# Reshaping a minibinder at a U2A'/phosphoprotein 32 family interface

The starting design was a 63-residue minibinder with two helices. It lay against a U2A'/phosphoprotein 32 family A C-terminal domain-containing protein from the fish group Clupeocephala.

Target sequence, possibly a single domain of that protein: METGGPGQPGQPGPVLGLRSLSFAYQGLLEIPYEVILAQRDTLEVLDLSYNLLEDCQRSPALLGELEKLSTLILDCNSYSSHVKFPYMPSVTTVWINKNKVGNLPIFIEEIRSKFPNIKILSMMNNESAPSYFNGGSLDQYIDYRQYVISQIPSLKILDDTEVLEKERAQAKKTYRMQRTREGSKKRKELQH

Starting binder sequence: MEKFFKILKSAVEELEEQIEIAEESGIDNMSKEELEFILRHMSRSLRYIIKFLKFFKEVLRRR

Computed backbone of the complex, before any changes:
């Protein structure tokens, strides 16, 4: 049986482990679905870090066929806040540090809706995640952190730091008033 | 092999730039929380260097 492994000179091939695949540092412009889907029934960890992936290419839609996938690593690519994922309820861990995510509400809505059981999210070094390295401050980061926590109830770890019960309580207070006013408006409208 | 060392050098230069930015931001006037926040980002950059070295070692073991 042919291995189907393209031995391109000068590029390291994928790193294959038990229930994991890594295509890190491959210069990929698109997700190599043929190799990945060959393991659709067993793959738990997919590492696509340090490539040239972006949302204007063929999107991650076929990743939805990976029913056992728990960890998706997209660090150091060029995804924007408009990336579209398929529905992936098995995924609990998403790393997307050092990408091009610039619109926080758009991105977080996509994450919340497509990864309903997410527990770990890391998106440091994106424009939407303030830091001293992109012109932001700690106060701006705290606002960002409260927003993300308020929108993703399942989240346990954000940006390598545990989500504390007191943080969730504070985030709920900060954004509860917004949700309550919006929810009351919609309920009123429905009653009319 | 030269490509791998160039990648490593680039990753180290990124961490050096982060250190320079942190110093220019006024380290002596930062709170403990601000310093911890900066160190979290540098720690992430260091983890990328470590990940690349592990990847490189695995490539060498497979030849």
């Amino acid at each position: 049986m042919e291995t189907g492994g393209p031995g391109q000179p000068g590029q390291p091939g994928p790193v294959l482990g038990l229930r994991s695949l890594s295509f890190a540092y491959q210069g990929l412009l698109e997700i190599p679905y043929e190799v990945i889907l060959a393991q659709r029934d067993t793959l738990e960890v997919l590492d696509l870090s340090y490539n040239l992936l972006e949302d204007c290419q063929r999107s991650p839609a076929l990743l939805g066929e990976l029913e056992k996938l728990s960890t998706l690593i997209l660090d150091c690519n060029s995804y924007s806040s408009h990336v579209k994922f398929p529905y992936m309820p098995s995924v609990t861990t998403v790393w997307i540090n050092k990408n091009k995510v610039g619109n926080l509400p758009i991105f977080i809505e996509e994450i919340r809706s497509k990864f309903p059981n997410i527990k770990i999210l890391s998106m440091m070094n994106n424009e939407s995640a303030p830091s001293y390295f992109n012109g932001g401050s700690l106060d701006q980061y705290i606002d960002y952190r409260q927003y993300v926590i308020s929108q993703i109830p399942s989240l346990k770890i954000l940006d390598d730091t545990e989500v504390l019960e007191k943080e969730r309580a504070q985030a709920k207070k900060t954004y509860r008033m917004q949700r309550t006013r919006e929810g009351s408006k919609k309920r009123k409208e429905l009653q009319h | 092999m030269e490509k791998f060392f160039k990648i490593l050098k680039s990753a180290v230069e990124e961490l050096e730039e982060q250190i320079e930015i942190a110093e220019e931001s006024g380290i002596d006037n930062m709170s403990k929380e601000e310093l911890e926040f900066i160190l979290r980002h540098m720690s992430r950059s260091l983890r990328y260097i470590i990940k690349f070295l592990k990847f490189f070692k695995e490539v060498l073991r497979r030849r």

Every structure and binding effect described here was predicted by computation rather than measured.

The binder's second helix made most of the contacts. Near its beginning, binder Glu34, Phe37, Ile38 and His41 met the target loop bearing Ser131, Tyr132 and Phe133. Farther along, binder Arg44 and Lys51 formed salt bridges with target Asp160 and Asp47, respectively, while binder Phe52 and Phe55 rested against target Tyr25. From the first helix, binder Gln18 and Ile21 touched target Phe133, and binder Glu14 paired with target Lys98.

All changes were made in the binder, and each variant was compared with its parent, the best design up to that point.

## Around target Met124 and Lys98

H41Y+Y48D was predicted to boost binding. Binder Tyr41 kept the histidine's contacts with target Met124, Ser131 and Phe133, and its larger ring also reached target Asn125. Binder Asp48 gave up the tyrosine's hydrogen bond to target Asp75 and its packing against that residue and Cys76, forming a salt bridge with target Lys98 instead. Either fuller packing or the new charge pair could have been responsible. Both changes were carried forward.

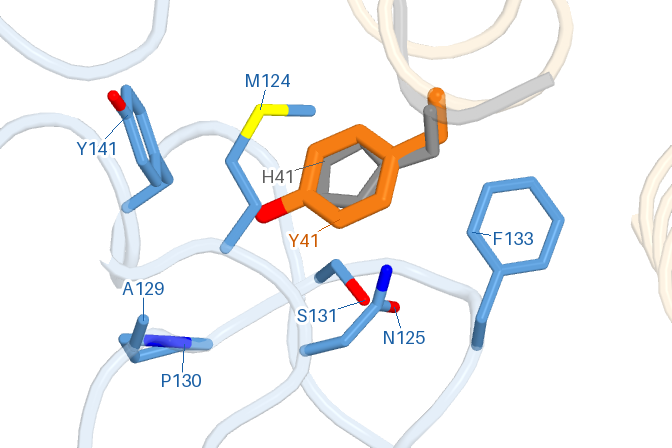
H41Y is shown near target Met124, Asn125, Ser131 and Phe133, with the old side chain gray, the new one orange and the target's residues blue. Throughout, dashed lines are the polar contacts of just the one model drawn; the text goes by what most predictions agree on, which may be fewer bonds.

R40F+R61I brought a large predicted loss, and the parent was kept. Binder Arg40 had lain against target Met124 and hydrogen-bonded to target Tyr141 and Thr161, despite the nearby positive charge of target Arg145. Phenylalanine lost those bonds and set a nonpolar ring against target Asp159 and Asp160, probably a poor match for carboxylates that prefer water or polar partners. Binder position 61 had no lasting contact in either form, though an indirect effect remained possible.

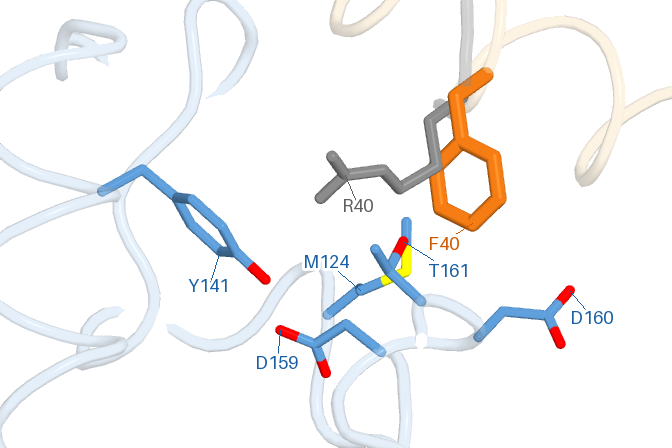
R40F is shown beside target Met124, Asp159 and Asp160.

Predicted affinity was lower with R40L+K51L, which was dropped. Binder Leu40 still touched target Met124 but could not make arginine's hydrogen bonds. Binder Leu51 disengaged from the target, whereas lysine had formed a salt bridge with target Asp47 and a hydrogen bond to target Ser49. Polar interactions were thus lost at both sites, with nothing new in return.

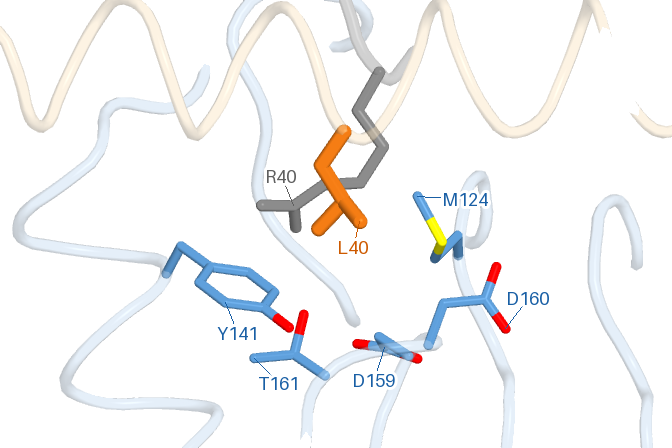
R40L appears with target Met124, Tyr141 and Thr161.

R40V+D48H was strongly disfavored by the calculation and was set aside. Binder Val40 retained only the contact with target Met124. Binder His48 exchanged the salt bridge with target Lys98 for packing and a hydrogen bond at target Tyr50, and binder Phe55 picked up target Val15. These additions apparently fell well short of paying for the two changes.

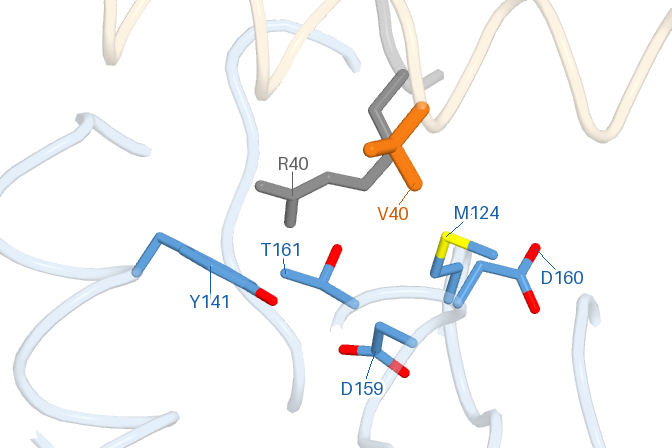
R40V is drawn among target Met124, Tyr141, Asp160 and Thr161.

## Along the target's aromatic side chains

F4Y+F37L was computed to be favorable and became the parent. Binder Phe37 had touched target Ser131, Tyr132, Leu138 and Tyr141, of which the smaller leucine kept only Tyr141. Nearby, binder Glu33 settled against target Leu138, and binder Arg40 against target Thr161. Binder Tyr4 merely grazed target Pro12, where phenylalanine had made no stable contact. Leucine may have let its neighbors fit better, but the contacts did not clearly explain the gain.

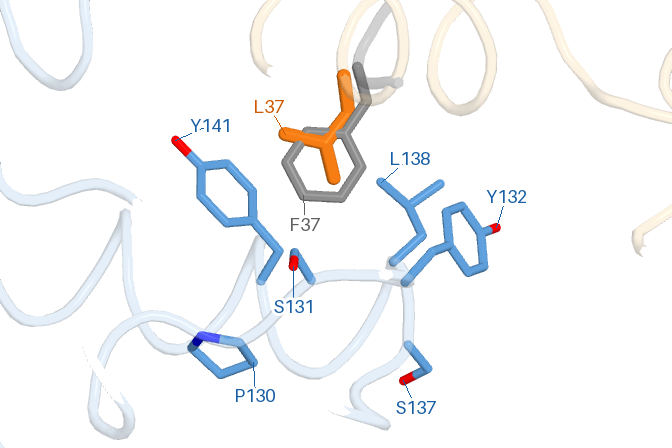
F37L is shown with target Ser131, Tyr132, Leu138 and Tyr141.

E17R+R47F gave a predicted gain, and both changes were retained. Binder Glu17 had lacked a regular partner, while the longer arginine hydrogen-bonded to the backbone of target Phe133. Binder Phe47 traded a salt bridge with target Asp160 for contact with target Trp95, whose broad ring is a natural partner for an aromatic side chain. Binder Arg44 also came to rest on that tryptophan. Together these contacts seemed to outweigh the losses, which included those between binder Glu14 and target Lys98 and between binder Glu33 and target Leu138.

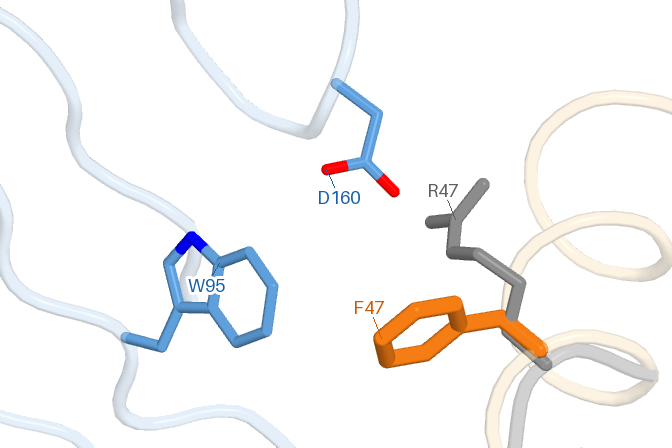
R47F appears beside target Trp95 and Asp160.

L37A+F55L was predicted to diminish binding sharply, leaving the parent in place. Binder Ala37 no longer reached target Tyr141, whereas binder Leu55 still met target Tyr25, as phenylalanine had. The salt bridge from binder Asp48 to target Lys98 also disappeared. Shrinking both side chains probably removed too much nonpolar surface from the two tyrosines, though the cost could not be assigned to either one.

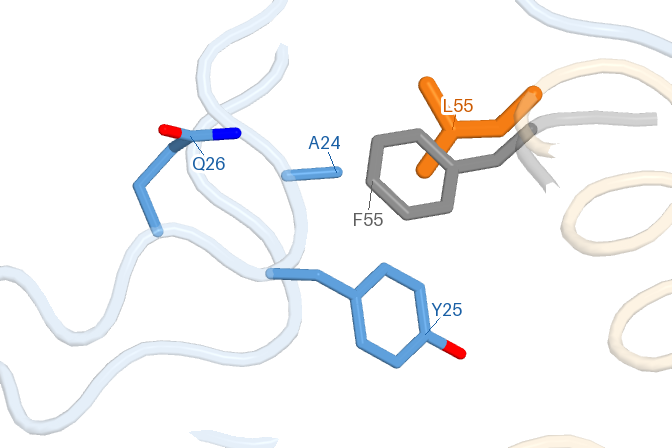
F55L is drawn near target Ala24, Tyr25 and Gln26.

## The target's loops and the middle of the binder's second helix

S25M+R40T left predicted affinity about the same and was not adopted. Binder Met25 leaned on target Tyr132, which serine had only brushed, and binder Leu37 reached that ring too. Binder Thr40 lost arginine's hydrogen bonds and only skimmed target Met124 and Asp159 through Thr161, but it also removed a positive charge from beside target Arg145. Added packing and reduced repulsion may have balanced the lost bonds.

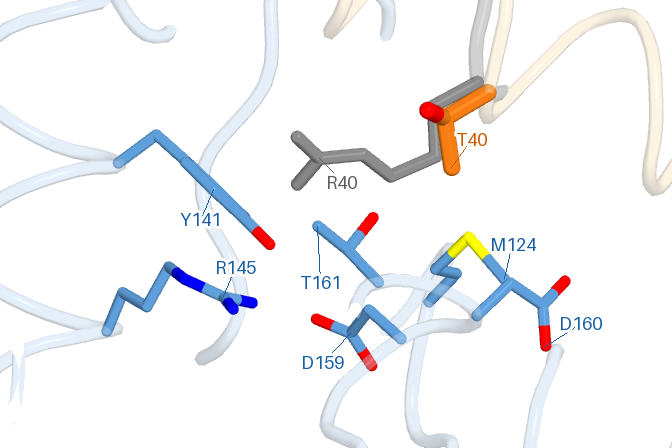
R40T is shown with target Met124, Tyr141, Arg145 and Thr161.

I21N+D48P was computed to be highly unfavorable and was discarded. In the parent, binder Ile21 covered target Phe133, and binder Asp48 paired with target Lys98 while lying near the like-charged target Asp75. The variant could not be placed reliably, so its contacts were unknown. Proline in mid-helix may have disrupted the backbone, and polar asparagine would be a poor substitute against a phenyl ring.

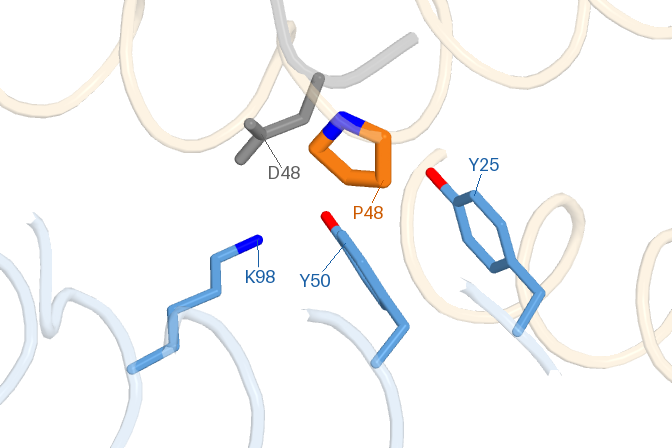
D48P is shown near target Tyr25, Tyr50 and Lys98, with the variant overlaid on the parent's pose.

The calculation was essentially neutral toward R40P+F47Y, so the parent stayed. Binder Tyr47 preserved the contact with target Trp95, while binder Pro40 made only glancing contacts in place of arginine's packing and hydrogen bonds. Binder Ile21, Glu33 and Leu37 gained contacts with target Tyr132, Leu138 and Ser131, respectively, and binder Lys51 lost its bond to target Ser49. Proline usually strains a helix, and the contacts did not fully explain its tolerance here.

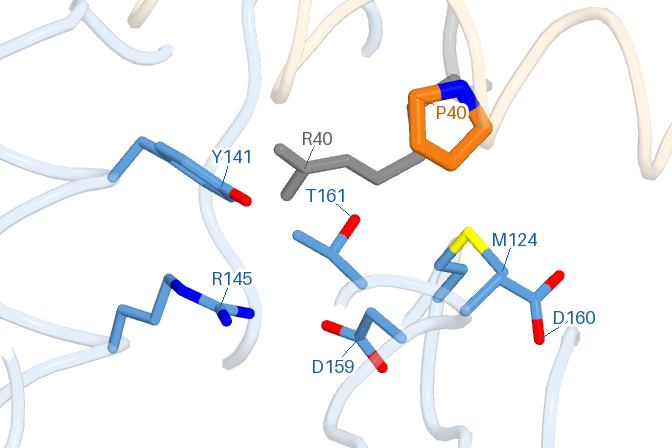
R40P appears among target Met124, Asp159, Asp160 and Thr161.

With I38W+Y41L, predicted affinity was much lower, and neither change was kept. Binder Ile38 had touched both target Tyr132 and Phe133, but the bulkier tryptophan met only Tyr132. Binder Leu41 held on to target Met124 while losing Asn125, Ser131 and Phe133. The salt bridge to target Lys98 vanished as well. Although binder Ile21 gained target Tyr132, the pair evidently fitted this loop less well.

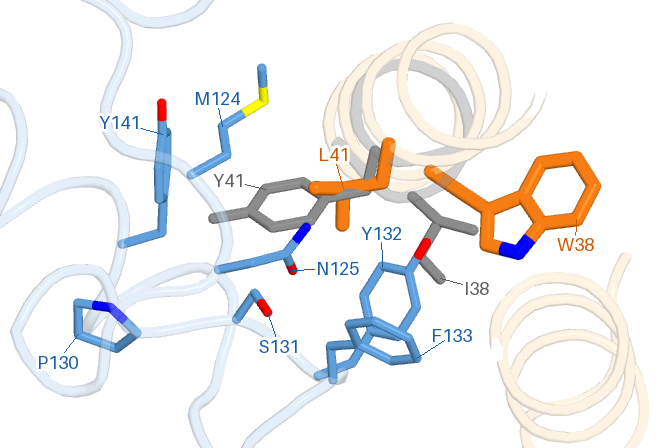
Y41L and I38W are drawn with target Met124, Ser131, Tyr132 and Phe133.

Y41R+R61M produced a large predicted loss and was rejected. No dependable bound arrangement emerged for this variant. Because binder Arg61 had made no lasting contact, the likelier cause was at binder position 41, where a flexible, charged side chain replaced a ring nestled among target Met124, Asn125, Ser131 and Phe133.

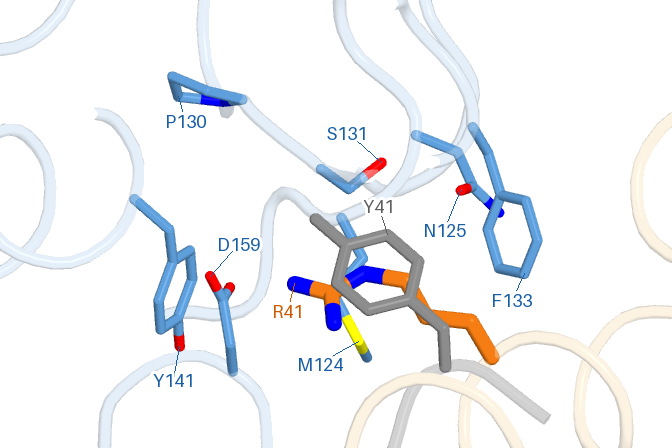
Y41R is shown near target Met124, Asn125, Phe133 and Asp159.

## The target's charged surface

R44F+E58S was disfavored by the calculation and went no further. Binder Arg44 had bridged target Asp75 and Asp160 while lying against target Trp95 and Met124. Phenylalanine kept that packing and added target Asn97 and Lys98, but it could not form the salt bridges. Binder Phe47 also lost target Trp95, though binder Asp48 gained a hydrogen bond to target Tyr50. With binder position 58 disengaged before and after, the result suggested that broader packing could not replace a positive charge between two acids.

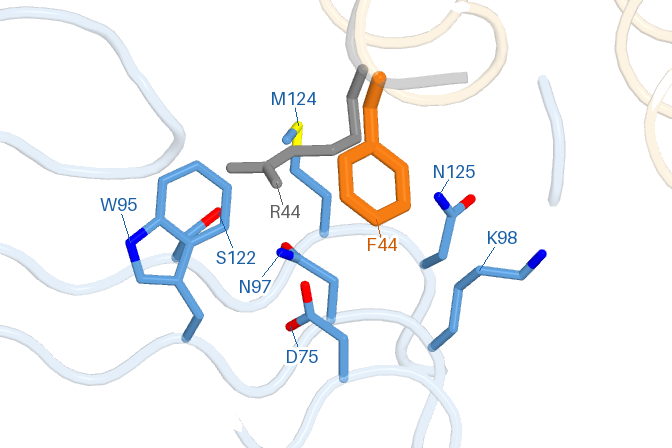
R44F appears with target Asp75, Trp95, Asn97, Lys98 and Met124.

R40V+D48Y made little difference to predicted binding, and the parent was retained. Binder Val40 lost arginine's hydrogen bonds and scarcely met the target. Binder Tyr48 lay against target Tyr50, Asp75, Cys76 and Lys98 and hydrogen-bonded to target Asp75 and Asn97. Aspartate's salt bridge was gone, but so was its repulsion from target Asp75, and binder Glu14 again paired with target Lys98. R40V had fared far worse alongside D48H, which suggested that tyrosine suited this site better than histidine, although the parents differed.

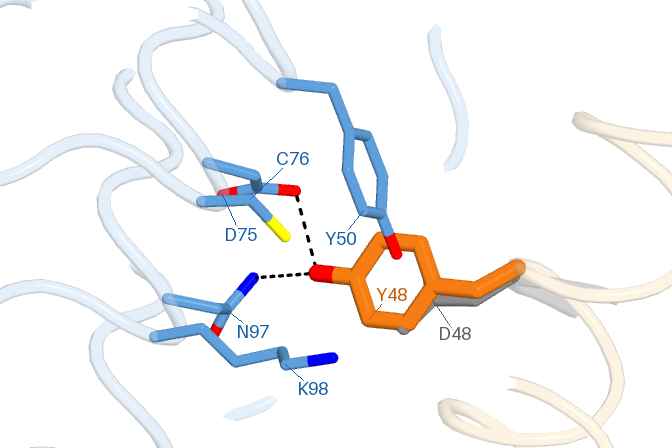
D48Y is drawn among target Tyr50, Asp75, Cys76, Asn97 and Lys98.

R40L+K51E was predicted to diminish binding and was not carried forward. Binder Leu40 kept only target Met124, and binder Glu51 lost lysine's links to target Asp47 and Ser49. The binder shifted, its Arg44 leaving target Asp160 and touching target Asn97. Reversing a charge that faced an aspartate plausibly contributed, but both changes tried at binder position 51 came with R40L, so their own cost remained uncertain.

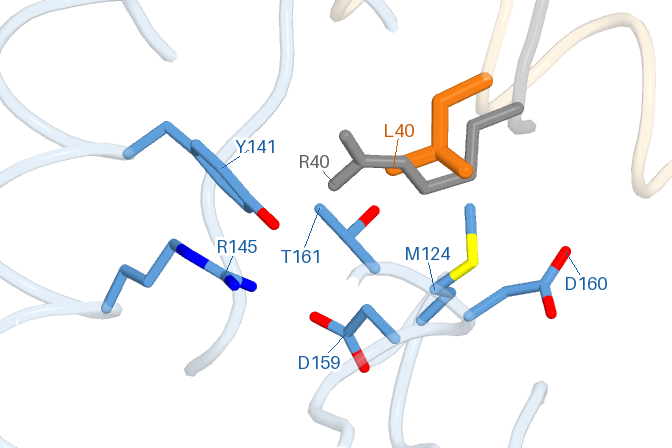
R40L is shown beside target Met124, Tyr141, Arg145 and Thr161.

D48V+K54N was computed to be unfavorable, so the parent stood. Binder Val48 gave up the salt bridge with target Lys98 and only grazed target Tyr50. Binder position 54 had no consistent partner with either residue, and binder Glu33 regained target Leu138. Valine probably fell short because it offered neither aspartate's charge nor tyrosine's reach and hydrogen bonds.

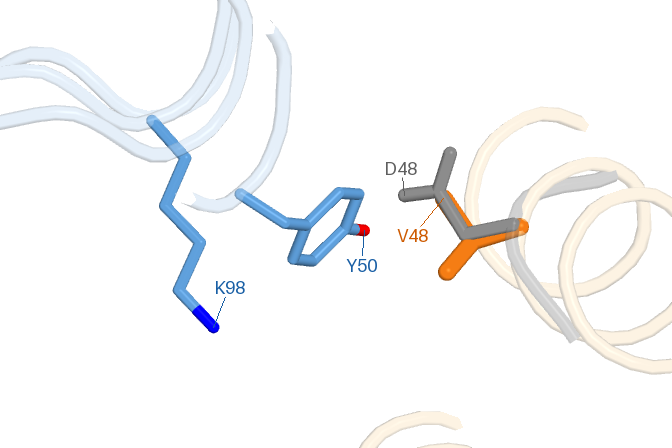
D48V appears near target Tyr50 and Lys98.

## Around target Tyr25

F52L+F56W yielded neither a clear predicted gain nor a loss and was not adopted. Binder Leu52 rested on target Tyr25 as phenylalanine had, suggesting that a ring was not essential there, while binder position 56 stayed out of regular contact. In the first helix, binder Lys3 hydrogen-bonded to the backbone of target Tyr25, binder Tyr4 touched the same residue, and binder Ile7 met target Tyr50. These extra contacts brought no evident net benefit.

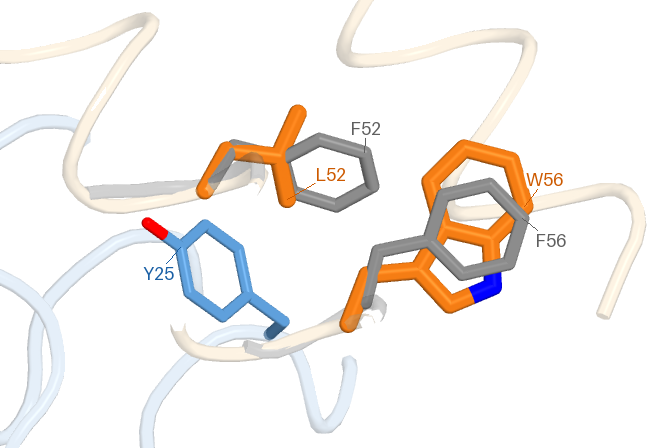
F52L and F56W are drawn with target Tyr25.

## The interface as a whole

The best design combined H41Y+Y48D, F4Y+F37L and E17R+R47F. Its predicted affinity was much higher than that of the starting design, and its interface was modelled with confidence.

Final binder sequence: MEKYFKILKSAVEELERQIEIAEESGIDNMSKEELELILRYMSRSLFDIIKFLKFFKEVLRRR

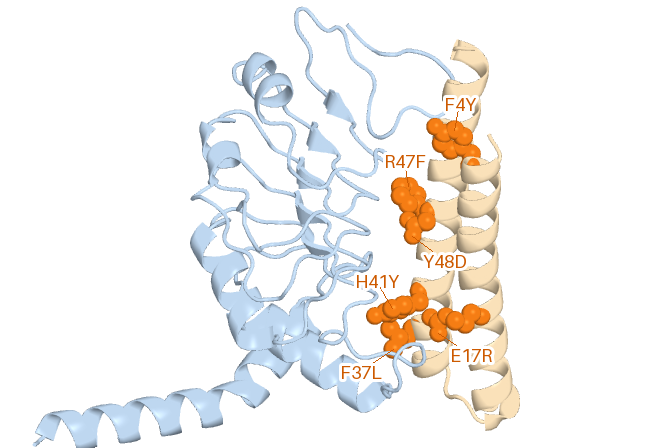
The final complex is shown with the target pale blue, the binder pale orange and the side chains that differ from the start as orange spheres.

Because changes came in pairs, the preferences of single positions remained inferences. Along the target stretch from Met124 to Tyr141, the predictions favored a closely fitted binder surface: tyrosine at 41, isoleucines at 21 and 38, a medium-sized nonpolar residue such as leucine at 37, and arginine at 17 to reach the backbone. Elsewhere on the binder they favored an aromatic ring at 47 for target Trp95, nonpolar side chains at 52 and 55 for target Tyr25, and positive charges at 44 and 51 facing the target's aspartates. Binder position 48 did best with aspartate or tyrosine. Arginine was never bettered at binder position 40, although smaller residues broke even when paired with certain other changes.

The predictions argued against binder variants that put phenylalanine beside the target's acids at 40 or 44, removed the ring at 41 or the positive charge at 51, trimmed 37 and 55 together, or placed histidine, valine or proline at 48. Overall, they favored side chains that matched the target's local shape and charge over those that simply added contacts.